# Mutating an antibody Fv against an ArsR/SmtB family transcription factor

The target was an ArsR/SmtB family transcription factor from Alphaproteobacteria.

Target sequence: MRTPNHLVRELEADARAAADLLRVLANEHRLLVLCALRTGELSVGQLAERVGLSQSALSQHLARLRSDRIVSTRRQGQTIFYGIADPDALSLVEALAGVMQRRREGR

Starting Fv, with each chain numbered sequentially: VH: EVQLQQSGVELVRAGSSVKMSCKASGYTFTEYVMNWVKQRPGQGLEWIGYNDPQRDTTAYNEKFKGKTTLTVDKSSSTAYMQLRSLTSEDSAVYFCARSNSPDLVGAFGYWGQGTTLTVSS VL: DIQMTQIPSSLSASLGDRVSISCRASQDVSKFLNWYQQKPDGTIKLLIYFASNLQSGVPSRFSGSGSGTDYSLTISNLEQEDIATYFCQQFARKPRTFGGGTKLEIK

Nothing here was measured: every structure and every effect on binding was a computed prediction.

## 1. Heavy-chain D103->V / light-chain N53->R

After heavy-chain D103->V / light-chain N53->R, predicted binding was sharply reduced. In CDR-H3, D103 had formed a salt bridge with target R66 and rested against target S72. In CDR-L2, N53 had hydrogen-bonded to target E41 and leaned on target R74. The mutant could not be placed reliably, and this design alone could not apportion the blame. The starting Fv remained the incumbent, the best design so far.

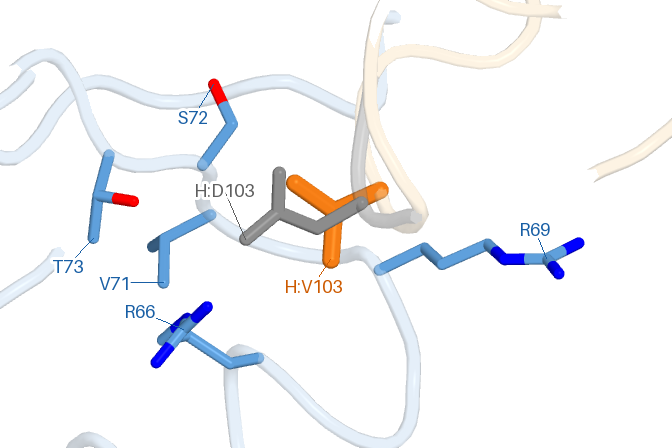
Heavy-chain D103->V overlaid on the earlier pose, with the old side chain gray, the new one orange, and target R66, R69 and S72 among the blue residues. Here and below, any dashes link polar atoms that lie close in one sampled model; a bond that most other predictions lack is treated as absent in the text.

## 2. Heavy-chain D103->H

With heavy-chain D103->H, the Fv was predicted to bind far less avidly. Histidine is polar but offers no negative charge to target R66, which may explain why no dependable binding arrangement emerged. The mutation was dropped.

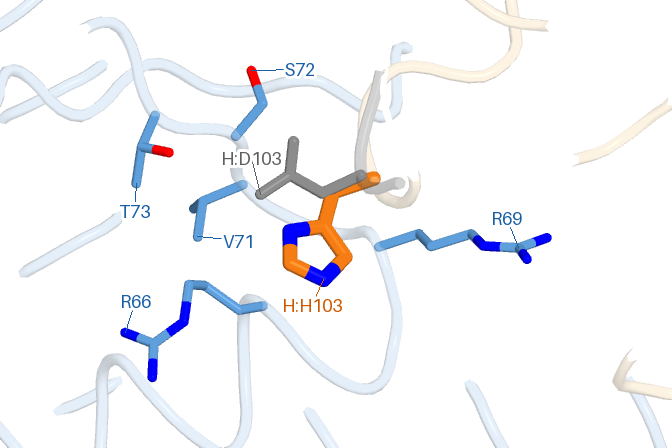
Heavy-chain D103->H with target R66, R69 and S72.

## 3. Light-chain S30->N / R93->K

With light-chain S30->N / R93->K in place, modelled binding stayed about level. S30, in CDR-L1, had only grazed target L90, and asparagine settled against it to no evident benefit. Position 93, in CDR-L3, made no lasting target contact with either side chain. Neither mutation was kept.

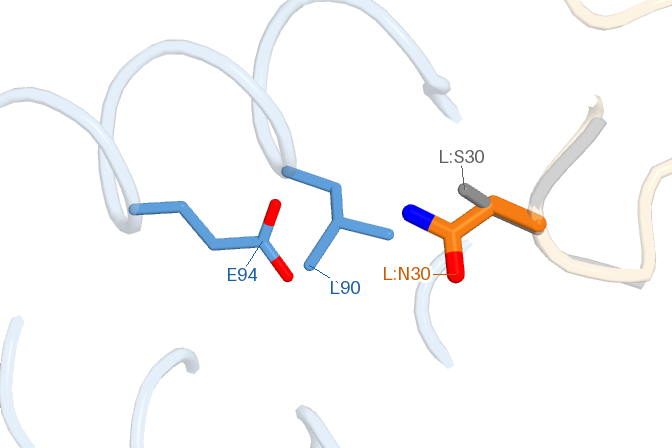
Light-chain S30->N with target L90 and E94.

## 4. Light-chain S30->R

The light-chain S30->R substitution enhanced predicted affinity. Where serine had merely brushed target L90, arginine lay against it, hydrogen-bonded to target S91 and the backbone of target P87, and formed a salt bridge with target E94. Arginine seemed well suited to this helix, since its long stem can cover a leucine while its charged tip reaches polar partners.

Elsewhere, light-chain F50 took over from heavy-chain L104 in packing against target A85. This design became the incumbent.

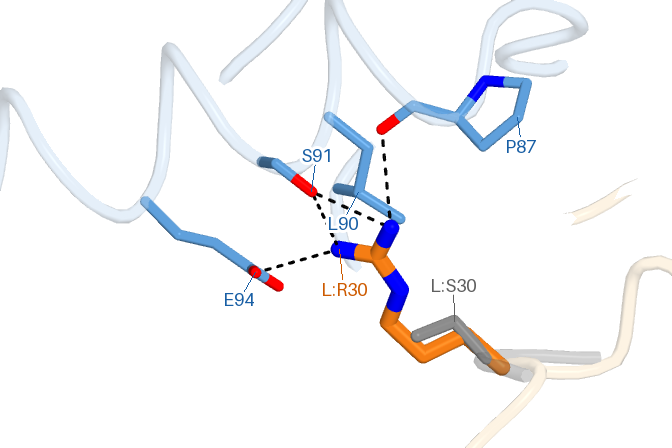
Light-chain S30->R with target P87, L90, S91 and E94.

## 5. Heavy-chain E31->G

After heavy-chain E31->G, computed binding was essentially unchanged. Neither glutamate nor glycine at this CDR-H1 position engaged the target consistently, so there was probably little to lose. The incumbent stood.

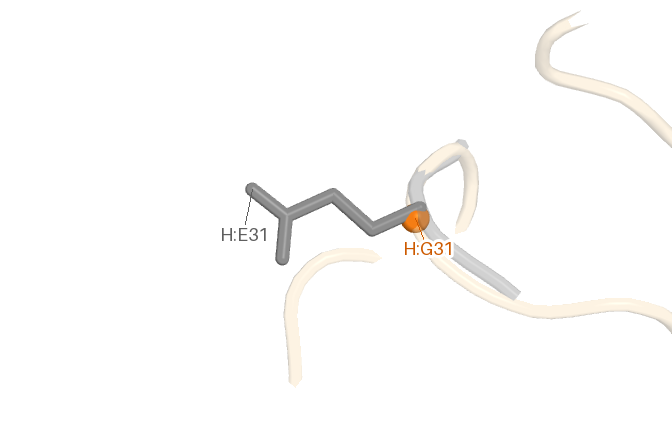
Heavy-chain E31->G, with no target residue near enough to draw.

## 6. Light-chain R30->F

With light-chain R30->F, the Fv was expected to bind much less avidly. Phenylalanine still covered target L90, but the hydrogen bonds to target P87 and S91 and the salt bridge to target E94 disappeared. Hydrophobic contact apparently could not replace that polar network, and arginine stayed.

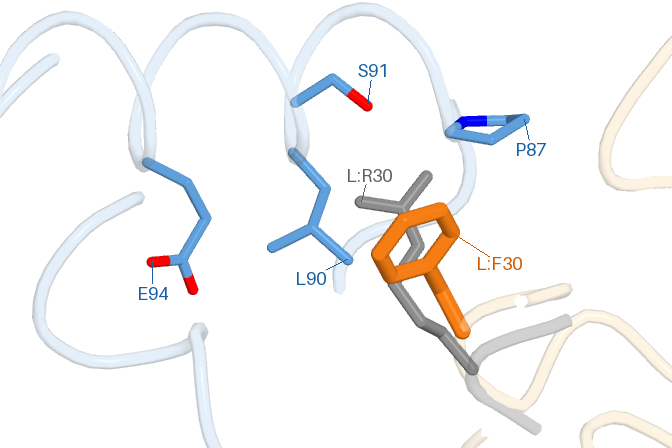
Light-chain R30->F with target P87, L90, S91 and E94.

## 7. Heavy-chain D103->V

With heavy-chain D103->V in place, predicted binding fell steeply. Valine cannot reproduce aspartate's salt bridge to target R66, and the Fv's placement became uncertain. This time there was no accompanying mutation, as there had been in design 1, so valine alone was enough to cause a large loss. It was discarded.

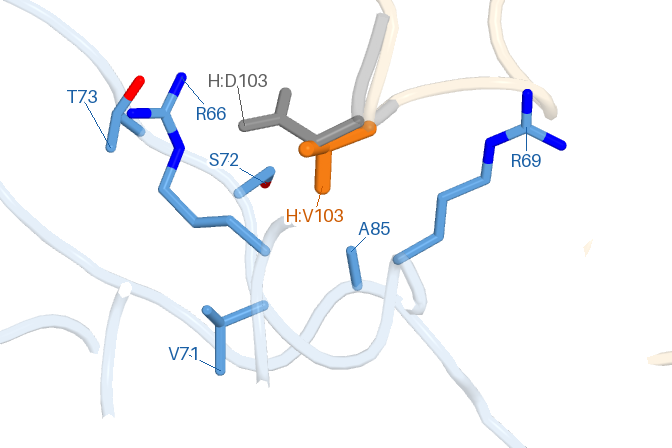
Heavy-chain D103->V overlaid on the earlier pose, with target R66, S72 and A85.

## 8. Light-chain R30->G

The light-chain R30->G substitution reduced modelled affinity. Lacking a side chain, glycine kept none of arginine's contacts with target P87, L90, S91 and E94. The loss was nevertheless milder than with phenylalanine, a difference the contacts did not explain. The incumbent was retained.

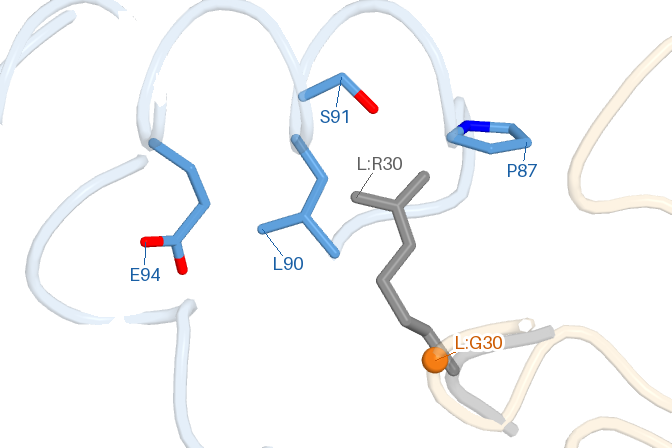
Light-chain R30->G with target P87, L90, S91 and E94.

## 9. Light-chain F32->A / F91->Y

After light-chain F32->A / F91->Y, predicted binding was greatly reduced. F32, in CDR-L1, had spread its ring over target A85, D86, P87 and L90, whereas F91, in CDR-L3, had only skimmed target A85 and P87. The mutant gave no trustworthy complex. Removing the well-packed ring was the likelier cause, but neither mutation was tried alone. Both were dropped.

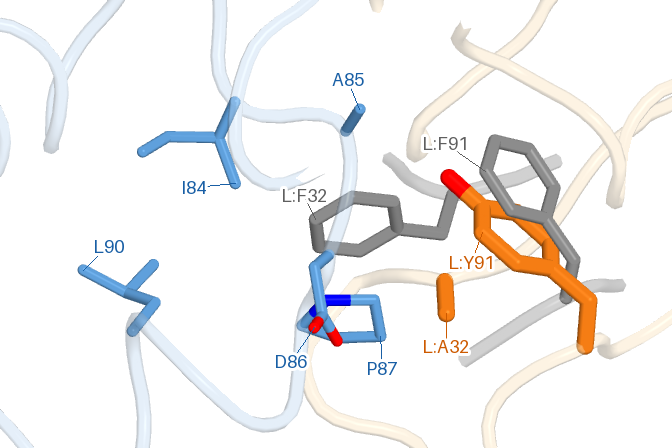
Light-chain F32->A / F91->Y with target I84, A85, D86, P87 and L90.

## 10. Heavy-chain L104->N

With heavy-chain L104->N, the Fv was predicted to bind more avidly. In the incumbent, this CDR-H3 leucine had made only glancing contact with target S72 and A85, and asparagine grazed S72 alone. Meanwhile, light-chain N53 gained a hydrogen bond to target R74.

A polar residue may have suited a spot where leucine had little to pack against, although the local contacts did not account for the gain. This design became the incumbent, carrying light-chain R30 and heavy-chain N104.

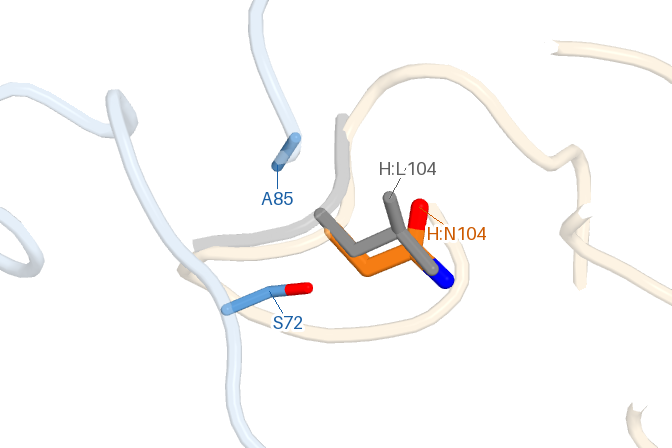
Heavy-chain L104->N with target S72 and A85.

## 11. Heavy-chain R55->S

With heavy-chain R55->S in place, computed binding fell. R55, in CDR-H2, had hydrogen-bonded to the backbone of target S67 and lain against target R69 despite their shared positive charge. Serine held no stable contact. Any relief from repulsion seemed to be outweighed by the lost interactions, so arginine stayed.

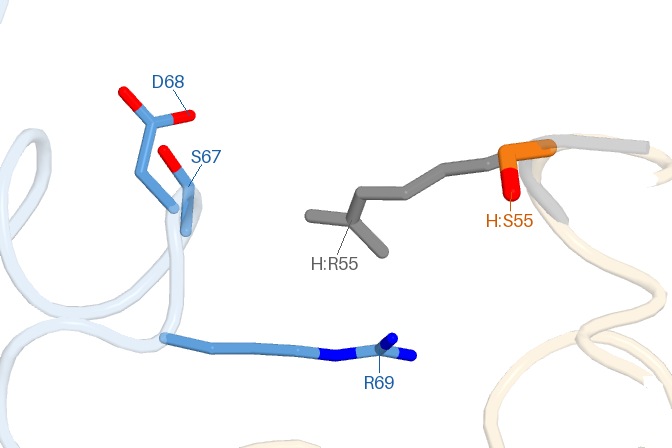
Heavy-chain R55->S with target S67, D68 and R69.

## 12. Heavy-chain D103->E

The heavy-chain D103->E substitution was roughly neutral for predicted affinity. Glutamate rested against target R66 and S72 without forming aspartate's salt bridge, and light-chain N53 lost its hydrogen bond to target R74. That tolerance suggested that negative charge near target R66 mattered more than one exact geometry. The incumbent kept aspartate.

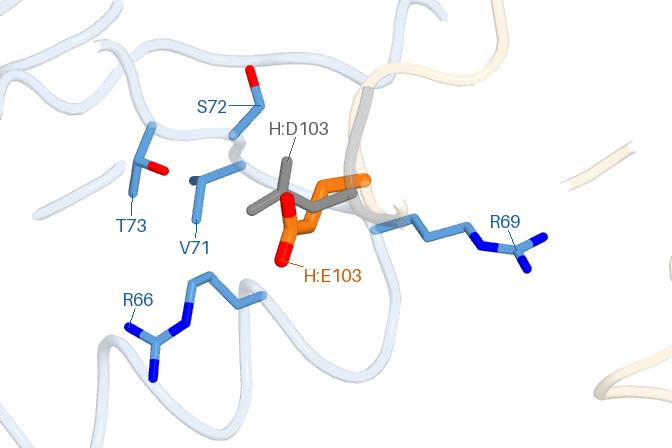
Heavy-chain D103->E with target R66, R69 and S72.

## 13. Light-chain R30->Y

After light-chain R30->Y, modelled binding was reduced. Tyrosine preserved the packing against target L90, but its hydroxyl recovered none of arginine's bonds to target P87, S91 or E94. It cost less than phenylalanine had, though the two made the same contact. The mutation was not kept.

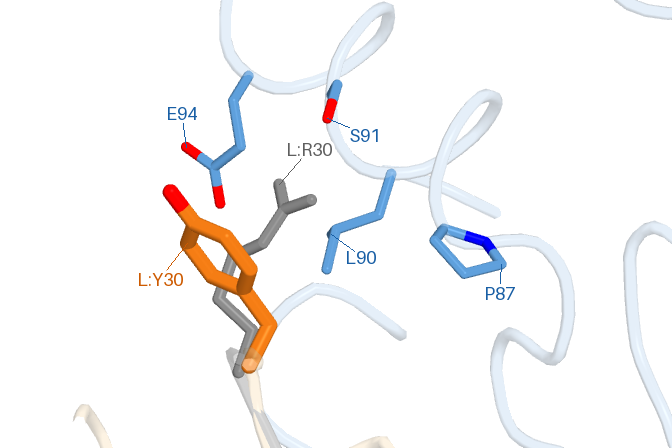
Light-chain R30->Y with target P87, L90, S91 and E94.

## 14. Heavy-chain R55->K

With heavy-chain R55->K, the Fv was expected to bind much as before. Lysine exchanged arginine's contacts with target S67 and R69 for a salt bridge to target D68. Set beside the serine result, this suggested that a long, basic side chain could serve here in either of two ways. The incumbent stood.

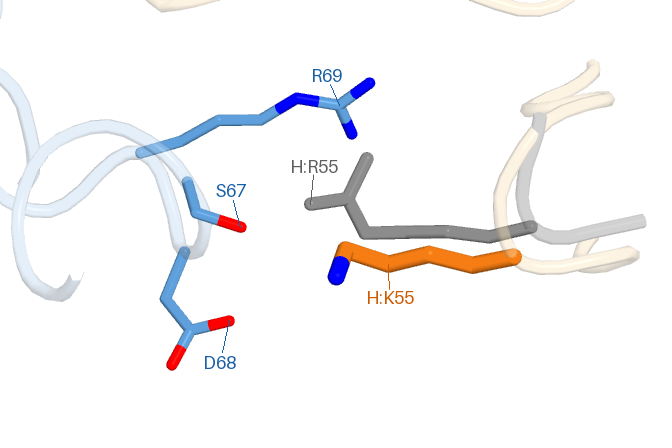
Heavy-chain R55->K with target S67, D68 and R69.

## 15. Heavy-chain D103->I

With heavy-chain D103->I in place, predicted binding fell sharply. The Fv adopted a different pose, with isoleucine against target L90, V93 and E94 instead of target R66 and S72. These new contacts probably reflected the loss of a charged anchor, a reminder that fresh packing need not mean progress. The mutation was rejected.

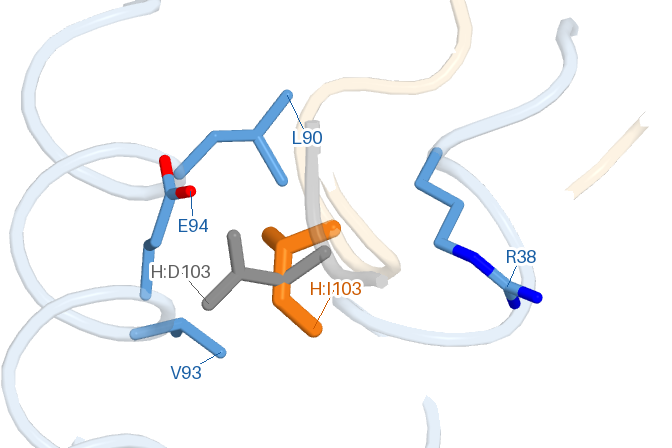
Heavy-chain D103->I, with the old binder overlaid on the new pose, beside target R38, L90, V93 and E94.

## 16. Heavy-chain P102->M

The heavy-chain P102->M substitution left computed affinity about the same. This CDR-H3 position hydrogen-bonded to target R69 through its own backbone, so the bond could survive a change of side chain. Heavy-chain D103 gained a hydrogen bond to the backbone of target T73 without clear benefit, and methionine was not adopted.

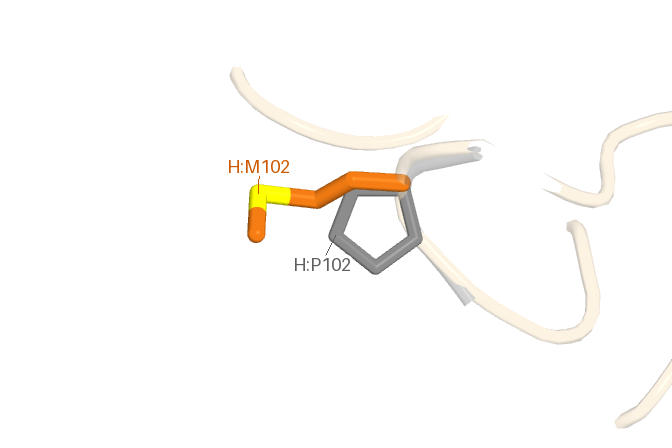
Heavy-chain P102->M, with no target residue near enough to draw.

## 17. Light-chain R30->V / N53->R

After light-chain R30->V / N53->R, predicted binding was much reduced. Valine retained only the contact with target L90. The new arginine lay against target E41 and R74, trading asparagine's hydrogen bonds to both for a salt bridge with E41 and a like charge beside R74. Either the lost network or that repulsion could have contributed, and the pair did not separate them. Neither was carried forward.

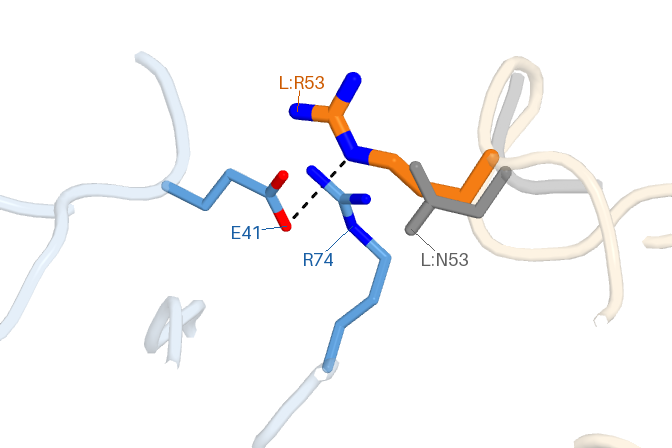
Light-chain N53->R with target E41 and R74.

## 18. Heavy-chain P102->R / light-chain A92->N

With heavy-chain P102->R / light-chain A92->N, the Fv was predicted to bind more avidly. Arginine kept proline's backbone hydrogen bond to target R69, while asparagine in CDR-L3 only brushed target P87, as alanine had. Neighbouring light-chain F91 now packed against P87. A subtle loop adjustment was possible, but the mutated residues' own contacts did not explain the gain, and neither could be credited alone. Both were kept.

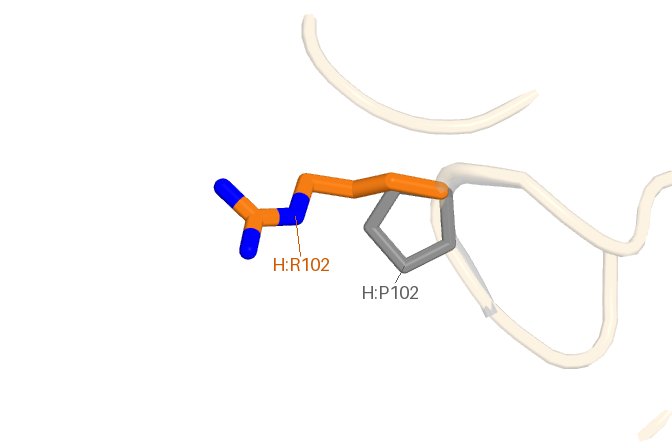
Heavy-chain P102->R, with no target residue near enough to draw.

## The final design and what the predictions favored

Design 18 was the best overall, with a confidently modelled interface and far better predicted binding than the start. It carried heavy-chain P102->R / L104->N and light-chain S30->R / A92->N.

Final Fv: VH: EVQLQQSGVELVRAGSSVKMSCKASGYTFTEYVMNWVKQRPGQGLEWIGYNDPQRDTTAYNEKFKGKTTLTVDKSSSTAYMQLRSLTSEDSAVYFCARSNSRDNVGAFGYWGQGTTLTVSS VL: DIQMTQIPSSLSASLGDRVSISCRASQDVRKFLNWYQQKPDGTIKLLIYFASNLQSGVPSRFSGSGSGTDYSLTISNLEQEDIATYFCQQFNRKPRTFGGGTKLEIK

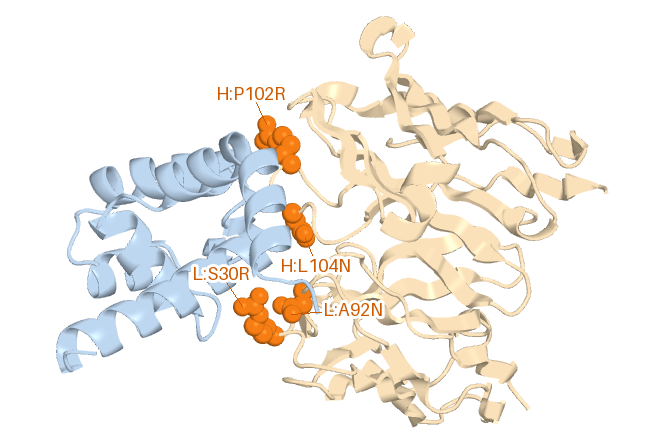
The whole final complex, with the target pale blue, the binder pale orange and side chains that differ from the start as orange spheres.

On the light chain, the predictions favored arginine at position 30, able to cover target L90 while bonding to target P87, S91 and E94. The final model also placed the ring of light-chain F32 across target I84 to P87 and L90, with light-chain F50 and F91 adding aromatic packing. Neutral, polar light-chain N53 linked the oppositely charged target E41 and R74. Positions 32 and 53 were changed only in paired mutations, so their requirements were less certain.

On the heavy chain, the predictions favored an acidic residue at 103 facing target R66, a long basic residue at 55 near target S67 to R69, and asparagine over leucine at 104. Target R69 was held by heavy-chain D52, Q54 and V105, none of them varied, and by the backbone of heavy-chain position 102, which accepted quite different side chains.

The predictions argued against valine, isoleucine or histidine at heavy-chain 103, serine at heavy-chain 55, and glycine or an aromatic ring in place of light-chain R30. More tentatively, they argued against removing the light-chain F32 ring or putting a positive charge beside target R74.